The target was a bacterial DUF3307 domain-containing protein.

Target sequence: MTYLGILILYLVFRAKQMICDFVLQSTYMVTHKHKAWREGAAKALFQHCAIHAVFTLAIVLYYAPQLWWLSLFDFALHAGIDRLKGVLTQKAGWTYNDHKFWVVFGLDQEAHNLSHLLYLVLIVATIGITA

Starting minibinder sequence: ESEEEEEEEEEKAFIKLFIYMQLLQIAAAFGNIKLVFKILKLMKKSFSKKFQDFLDKKLFKFINS

Modelled complex:
């Protein structure tokens, strides 16, 4: 993979994050992720994280198919991060007028971007860098 | 000619949205609320009427997710 190819892959993961969270996230997913597991949280998290896992699988299959298991890892990691953020924000009662609401929102997004950076590093380590 | 201009405007809108979304995430992570609201205000001004209904719905959901 070239140095330009690495930059492109980084941007692909950032675009995947935007598409899955901003474009493909339904009202049901947003409103139920913080609830009790039987009150819709399991369904909401499964739907959202399955979408993310499918996109991660598609990227991995194109670049390094032997890393297909990253799709499953991404599912689990995304579900954990989203649940933690949702429950924390709900219990604290923070709204968009609160400073900590925005910090938690930003840290959640950066946690997902960090996970994608890990995936990028693993892909690059698998296929190698060329000049 | 008119179709090429509309396609180019849609491409620019998605690229602009991508850039605003990256800036919004960074500003929020650093806790700069003033910058967050400035970015949100600019986003609401920077897109066509057709795009505004989409943006309003998705942005509200995304922020409250």
């Amino acid at each position: 993979m070239t140095y330009l190819g690495i930059l492109i892959l980084y941007l692909v993961f950032r675009a995947k994050q935007m598409i899955c969270d901003f474009v493909l996230q339904s009202t049901y997913m947003v409103t139920h992720k913080h609830k009790a597991w039987r009150e819709g949280a399991a369904k909401a998290l499964f739907q959202h994280c399955a979408i993310h896992a499918v996109f991660t699988l598609a990227i991995v299959l194109y670049y390094a198919p032997q890393l297909w298991w990253l799709s499953l890892f991404d599912f689990a990691l995304h579900a954990g991060i989203d649940r933690l953020k949702g429950v924390l924000t709900q219990k604290a009662g923070w709204t968009y007028n609160d400073h900590k609401f925005w910090v938690v929102f930003g840290l959640d997004q950066e946690a997902h971007n960090l996970s994608h950076l890990l995936y990028l590093v693993l892909i690059v380590a698998t296929i190698g860098i060329t000049a | 000619e008119s179709e090429e201009e509309e396609e180019e405007e849609e491409e620019k809108a998605f690229i602009k949205l991508f850039i605003y979304m990256q800036l919004l995430q960074i500003a929020a992570a650093f806790g700069n609320i003033k910058l967050v609201f400035k970015i949100l205000k600019l986003m609401k001004k920077s897109f066509s009427k057709k795009f505004q209904d989409f943006l309003d719905k998705k942005l509200f959901k995304f922020i409250n997710s």

All structures and binding effects described here were computed, not measured.

## Candidate 1: positions 59 and 62

Two binder mutations were made in the third helix, leucine 59 to methionine and phenylalanine 62 to tyrosine. Both original residues lay against target Phe22, and Phe62 also met target Asp21, Phe105 and Gln109. The candidate was predicted to bind more tightly and became the current lead. Both side chains kept their partners, and Tyr62 added a hydrogen bond to Gln109. Its hydroxyl may have suited this partly polar site, although the mutations were not separated.

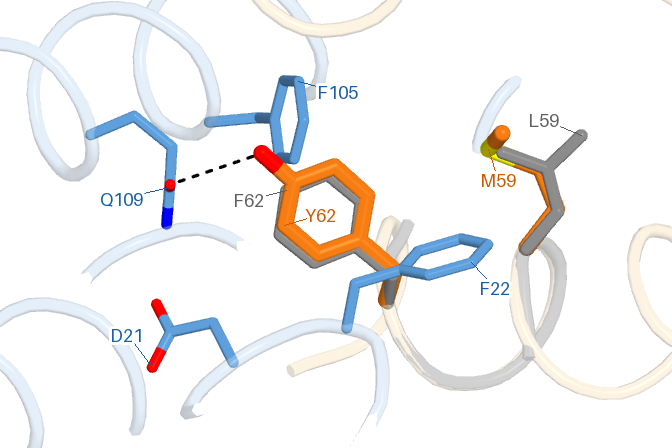
Phenylalanine 62 to tyrosine and leucine 59 to methionine by target Asp21, Phe22, Phe105 and Gln109, with old side chains gray, new ones orange and target residues blue. Here and below, any dashes link polar atoms that lie close in one sampled model; the text goes by what most predictions agree on, which may be fewer bonds.

## Candidate 2: position 21

In the binder's first helix, the mutation methionine 21 to leucine replaced a residue resting on target Met18 and Phe22. The result was a better predicted binder, and it was carried forward. Leu21 touched the same residues, so the contacts did not explain the gain; a less flexible side chain may have lost less freedom on binding.

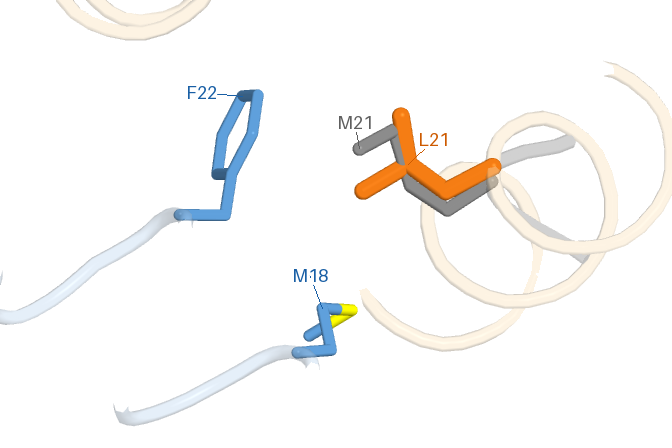
Methionine 21 to leucine beside target Met18 and Phe22.

## Candidate 3: position 33

Isoleucine 33 to methionine altered a residue in the binder's second helix that leaned on target His99 and Trp102. The mutation was predicted to be harmless but no improvement, and the current lead stood. Met33 covered the same rings, which apparently accepted either hydrophobic shape.

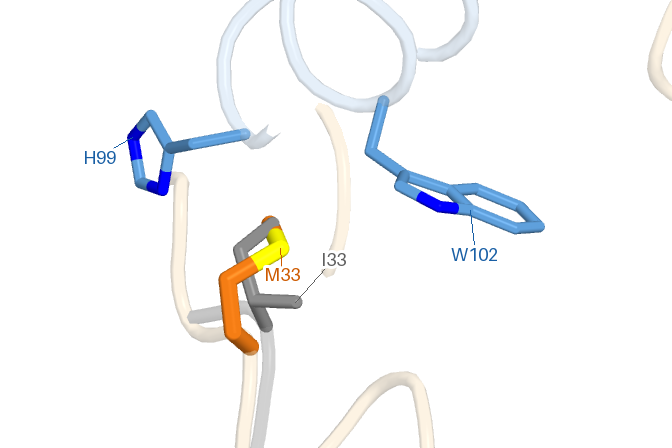
Isoleucine 33 to methionine near target His99 and Trp102.

## Candidate 4: positions 26, 31 and 62

This candidate combined isoleucine 26 to histidine, glycine 31 to serine and tyrosine 62 to valine. Binder Ile26 had grazed target Glu110, Gly31 in the following loop had brushed target His99 and Val103, and Tyr62 had been wedged among target Asp21, Phe22, Phe105 and Gln109. By the model, the candidate was far less likely to bind. No reliable complex emerged. Losing the large ring was a plausible cause, but the other mutations could have contributed.

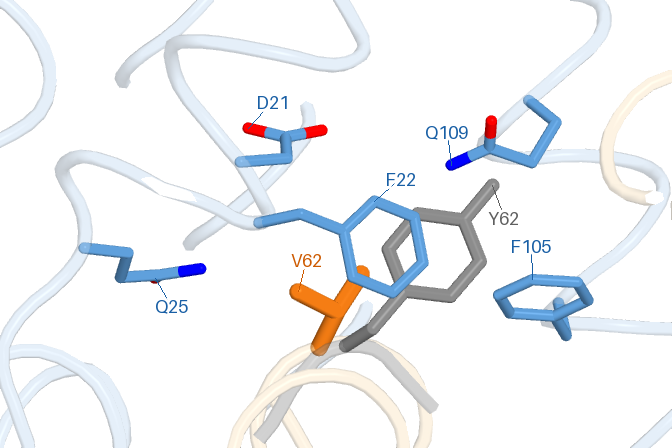
Tyrosine 62 to valine with target Asp21, Phe22, Gln25, Phe105 and Gln109.

## Candidate 5: position 21

Leucine 21 to tyrosine placed a ring where the binder had touched target Met18 and Phe22. This candidate was expected to be a weaker binder and was set aside. Tyr21 kept those contacts, reached target Gln17 and hydrogen-bonded to target Gln109. However, binder Leu24, Leu40 and Phe54 lost their hold on target Phe105, Trp102 and Phe22, respectively. Despite some new packing elsewhere, the bulkier residue seemed to have disturbed the fit.

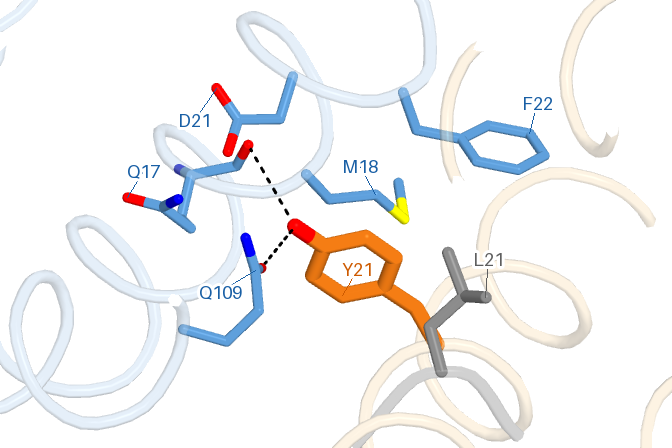
Leucine 21 to tyrosine among target Gln17, Met18, Asp21, Phe22 and Gln109.

## Candidate 6: positions 28, 62 and 63

The mutations were alanine 28 to asparagine, tyrosine 62 to leucine and isoleucine 63 to valine. Binder Ala28 had sat against target Trp102 and Phe105, Tyr62 between target Phe22 and Phe105, and Ile63 against target Phe101 and Trp102. The candidate was predicted to bind much more weakly, and the model could not place it with confidence. Adding a polar group while shrinking two side chains probably spoiled the packing on this aromatic surface.

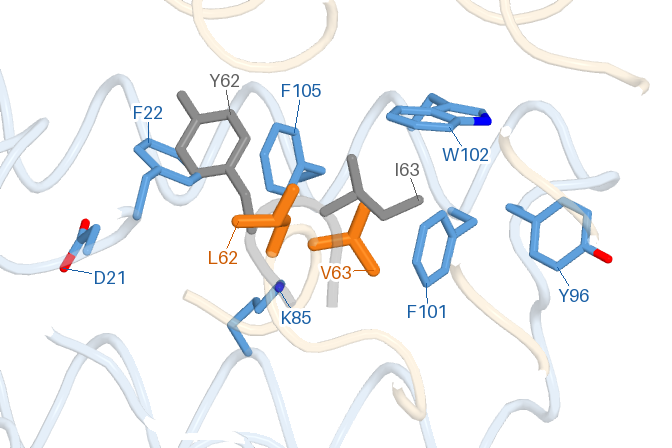
Tyrosine 62 to leucine and isoleucine 63 to valine with target Asp21, Phe22, Lys85, Tyr96, Phe101, Trp102 and Phe105.

## Candidate 7: positions 31 and 55

Glycine 31 to isoleucine was paired with leucine 55 to tryptophan. The binder's loop glycine had lightly touched target His99 and Val103, while Leu55, in the third helix, had lain on target Phe22. Together the mutations were predicted to be very harmful, and no dependable binding arrangement was found. Isoleucine may have strained the loop, or tryptophan may have crowded Phe22.

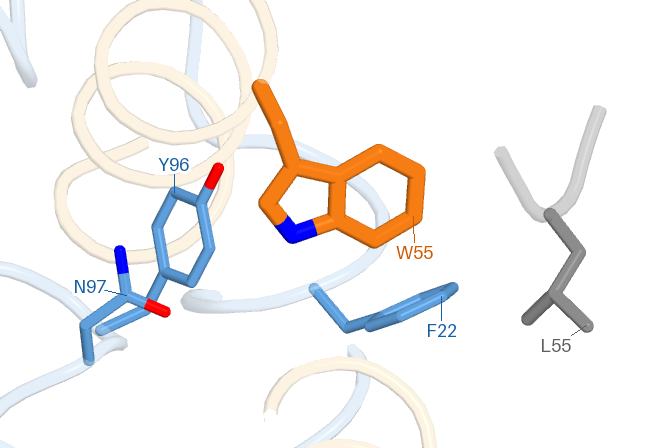
Leucine 55 to tryptophan, overlaid on the earlier design's pose, with target Phe22, Tyr96 and Asn97.

## Candidate 8: positions 21 and 55

Leucine 21 to methionine and leucine 55 to glutamate changed two binder residues flanking target Phe22. A far poorer predicted binder resulted. Met21 still met target Met18 and Phe22, but Glu55 made no lasting contact with the target. Methionine had been only moderately inferior to leucine before, so the carboxylate, poorly suited to hydrophobic packing, probably accounted for much of the loss.

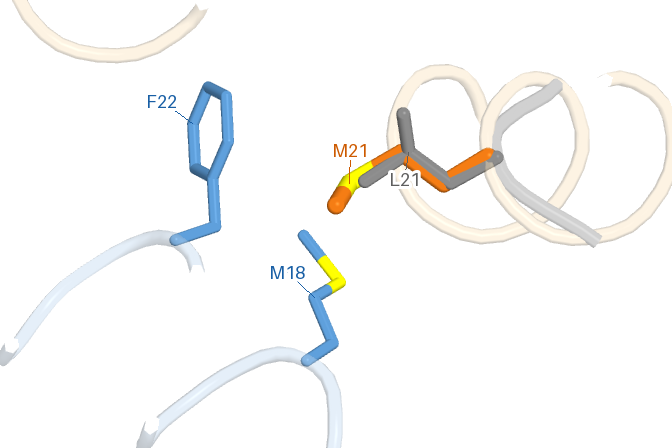
Leucine 21 to methionine against target Met18 and Phe22.

## Candidate 9: positions 40 and 62

Next came leucine 40 to aspartate and tyrosine 62 to arginine. Binder Leu40, in the second helix, had contacted target Trp102, and Tyr62 had bridged target Phe22 and Phe105. The candidate was expected to be a much weaker binder, and its position on the target was uncertain. Either charge could have been costly, since burying a charged group against nonpolar surface strips away its water.

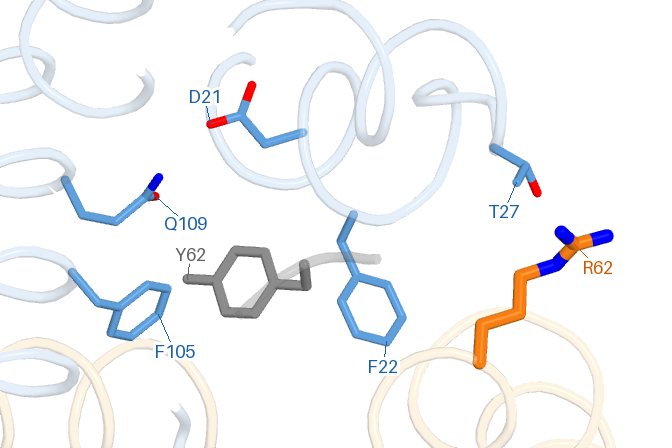
Tyrosine 62 to arginine, overlaid on the earlier design's pose, with target Asp21, Phe22, Thr27, Phe105 and Gln109.

## Candidate 10: positions 24 and 33

Leucine 24 to lysine accompanied isoleucine 33 to leucine. In the current lead, Leu24 of the first helix rested on target Phe105, and Ile33 on target His99 and Trp102. The pair made binding far less likely, by the model, which settled on no convincing complex. Because position 33 had tolerated methionine, the charged lysine was the stronger suspect, though neither mutation was tried alone.

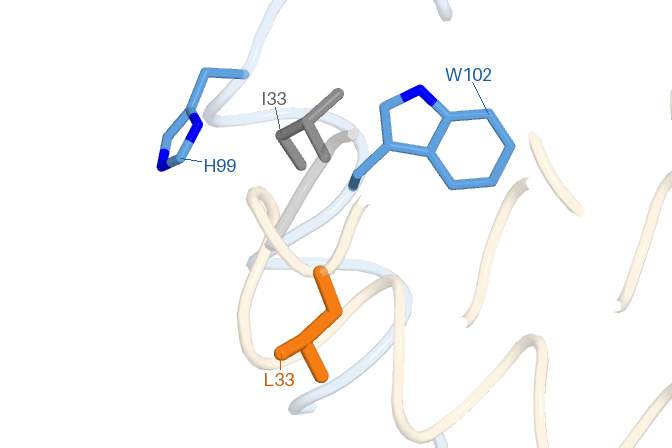
Isoleucine 33 to leucine, overlaid on the earlier design's pose, with target His99 and Trp102.

## Candidate 11: position 21

A single mutation, leucine 21 to arginine, revisited the binder's contact with target Met18 and Phe22. It was predicted to be strongly harmful. Arg21 touched target Gln17 and Met18 and hydrogen-bonded to target Gln109, but it left Phe22. As with tyrosine, binder Leu40 and Phe54 also lost their packing. The position appeared to favor a compact hydrophobic residue over one that could reach a polar partner.

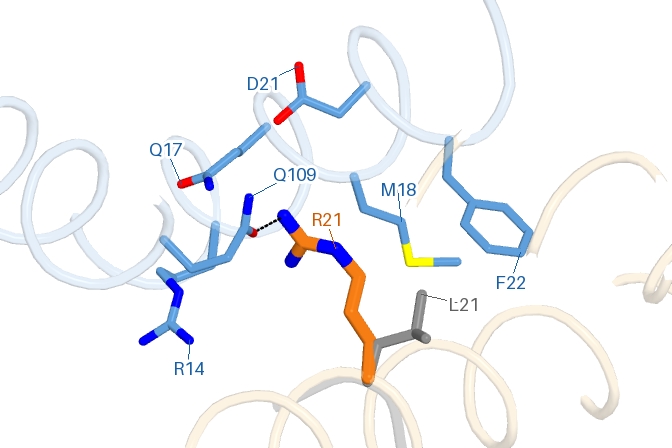
Leucine 21 to arginine among target Arg14, Gln17, Met18, Asp21, Phe22 and Gln109.

## Candidate 12: positions 22, 59 and 62

Glutamine 22 to glutamate was joined by methionine 59 to leucine and tyrosine 62 to phenylalanine. Binder Gln22 had hydrogen-bonded to target Arg14; Met59 and Tyr62 had both touched target Phe22, with Tyr62 also bonding to target Gln109. The candidate was predicted to bind more weakly and was not kept. Glu22 formed a salt bridge with Arg14, and positions 59 and 62 retained their packing, but the bond to Gln109 disappeared. Reversing candidate 1's mutations may have explained the decline, leaving the salt bridge's own value unknown.

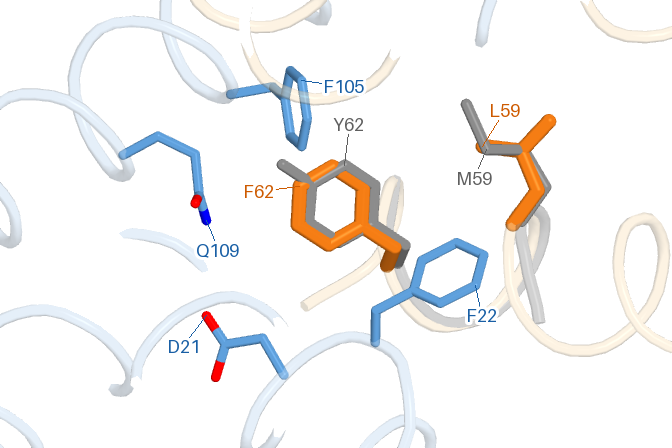
Tyrosine 62 to phenylalanine and methionine 59 to leucine by target Asp21, Phe22, Phe105 and Gln109.

## Candidate 13: positions 25 and 58

Glutamine 25 to asparagine and lysine 58 to serine shortened two binder side chains. Gln25 had hydrogen-bonded to target Arg14 and Asn113 and touched target Gln109. Lys58 had lain along target Phe22 and Val23, bonding to the latter's backbone. The candidate was expected to be a stronger binder and became the current lead. Those hydrogen bonds were lost, with Asn25 keeping only Gln109 and Ser58 only Phe22. Meanwhile, binder Ala29, Phe37 and Ile63 gained packing on target Leu107, Trp102 and Phe105, respectively, suggesting that the shorter residues let hydrophobic surfaces settle together.

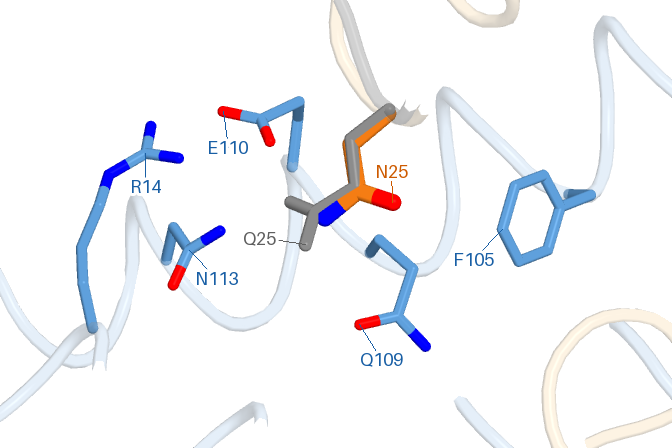
Glutamine 25 to asparagine with target Arg14, Phe105, Gln109, Glu110 and Asn113.

## Candidate 14: positions 21, 62 and 64

The mutations here were leucine 21 to glutamine, tyrosine 62 to glutamate and asparagine 64 to lysine. Binder Leu21 and Tyr62 had both pressed on target Phe22, whereas Asn64 had only skimmed target Val30, Lys85 and Phe101. The candidate was a much poorer predicted binder, without a trustworthy placement. Polar replacements around Phe22 probably weakened the hydrophobic core, and Glu62 might also have repelled target Asp21.

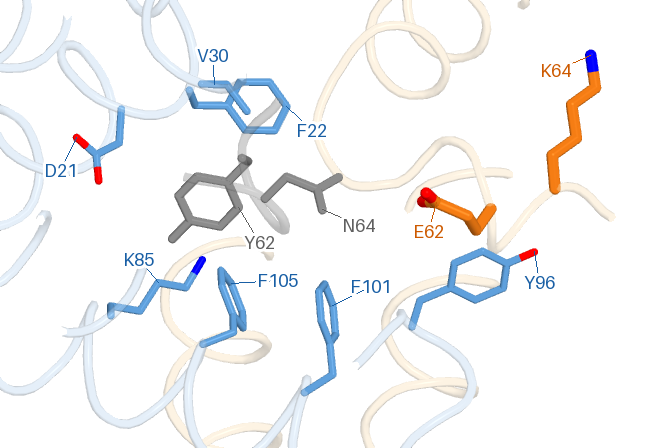
Tyrosine 62 to glutamate and asparagine 64 to lysine, overlaid on the earlier design's pose, with target Asp21, Phe22, Val30, Lys85, Tyr96, Phe101 and Phe105.

## Candidate 15: position 61

Lysine 61 to arginine changed a residue late in the binder's third helix that touched target Ser26 and Val30. Predicted binding was about the same, so the current lead was retained. Arg61 made the same contacts, as was reasonable for another long, positive side chain.

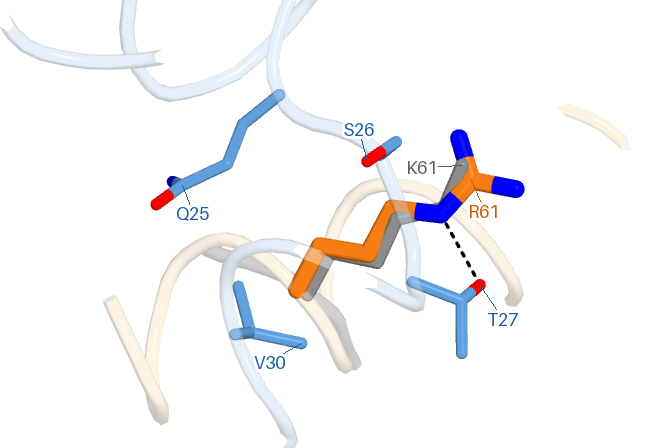
Lysine 61 to arginine near target Gln25, Ser26, Thr27 and Val30.

## Candidate 16: positions 17, 33 and 61

Leucine 17 to alanine was combined with isoleucine 33 to methionine and lysine 61 to arginine. Binder Leu17 had contacted target Phe22, Ile33 target His99 and Trp102, and Lys61 target Ser26 and Val30. The combination was predicted to be helpful and became the current lead. Ala17 only grazed target Met18, Met33 kept its partners, and Arg61 added a hydrogen bond to target Thr27. Binder Phe14 gained packing on target Met18 and Ile19, and Asn25 bonded to target Glu110, while some other packing was lost. The mutations at 33 and 61 had each been neutral alone, so alanine may have made room for a better fit, but it was never isolated.

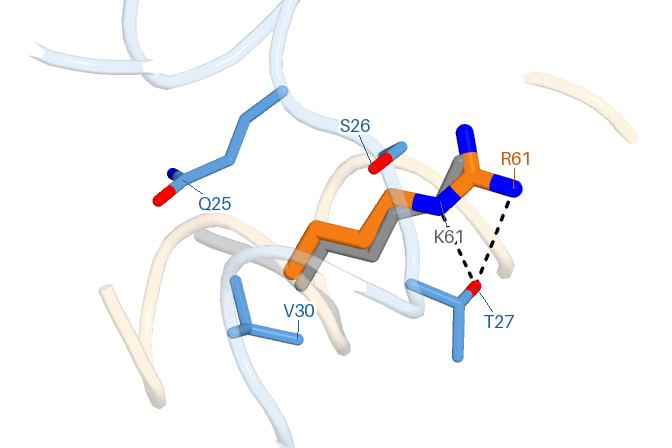
Lysine 61 to arginine alongside target Gln25, Ser26, Thr27 and Val30.

## The resulting design

Candidate 16 was the best overall and was predicted, with a confidently modelled interface, to bind far more tightly than the starting design.

Final sequence: ESEEEEEEEEEKAFIKAFIYLQLLNIAAAFGNMKLVFKILKLMKKSFSKKFQDFLDKSMFRYINS

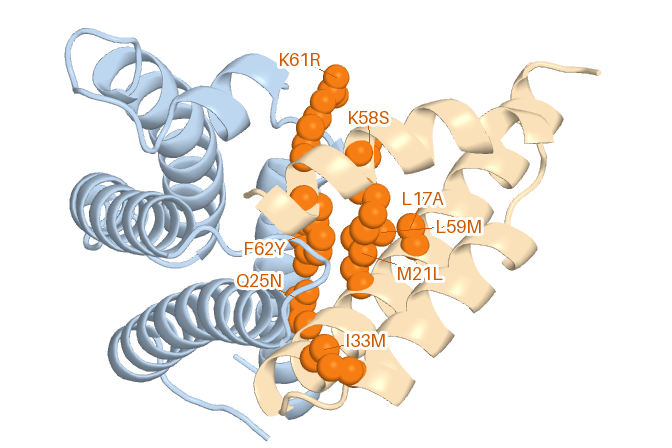
The final complex, with the target pale blue, the binder pale orange and side chains differing from the start as orange spheres.

The predictions favored hydrophobic cover for two target patches. Around target Met18 and Phe22, this came from binder Phe14, Phe18, Leu21, Leu55 and Met59, with leucine the best residue tried at 21. Around target Phe101, Trp102 and Phe105, it came from binder Leu24, Ala28, Val36, Leu40, Ile63 and either isoleucine or methionine at 33. Binder position 62 linked the patches and appeared to need an aromatic ring, preferably tyrosine, which could bond to target Gln109.

Polar contacts complemented this packing, including binder Gln22 with target Arg14 and binder Arg61 with target Thr27. Short side chains at binder positions 17, 25 and 58 were favored in combinations. The predictions argued against tyrosine or arginine at 21 and, less certainly because mutations came together, against charges at 24, 40, 55 or 62 and replacement of Gly31. An extra hydrogen bond was not predicted to help when it came at the expense of hydrophobic fit.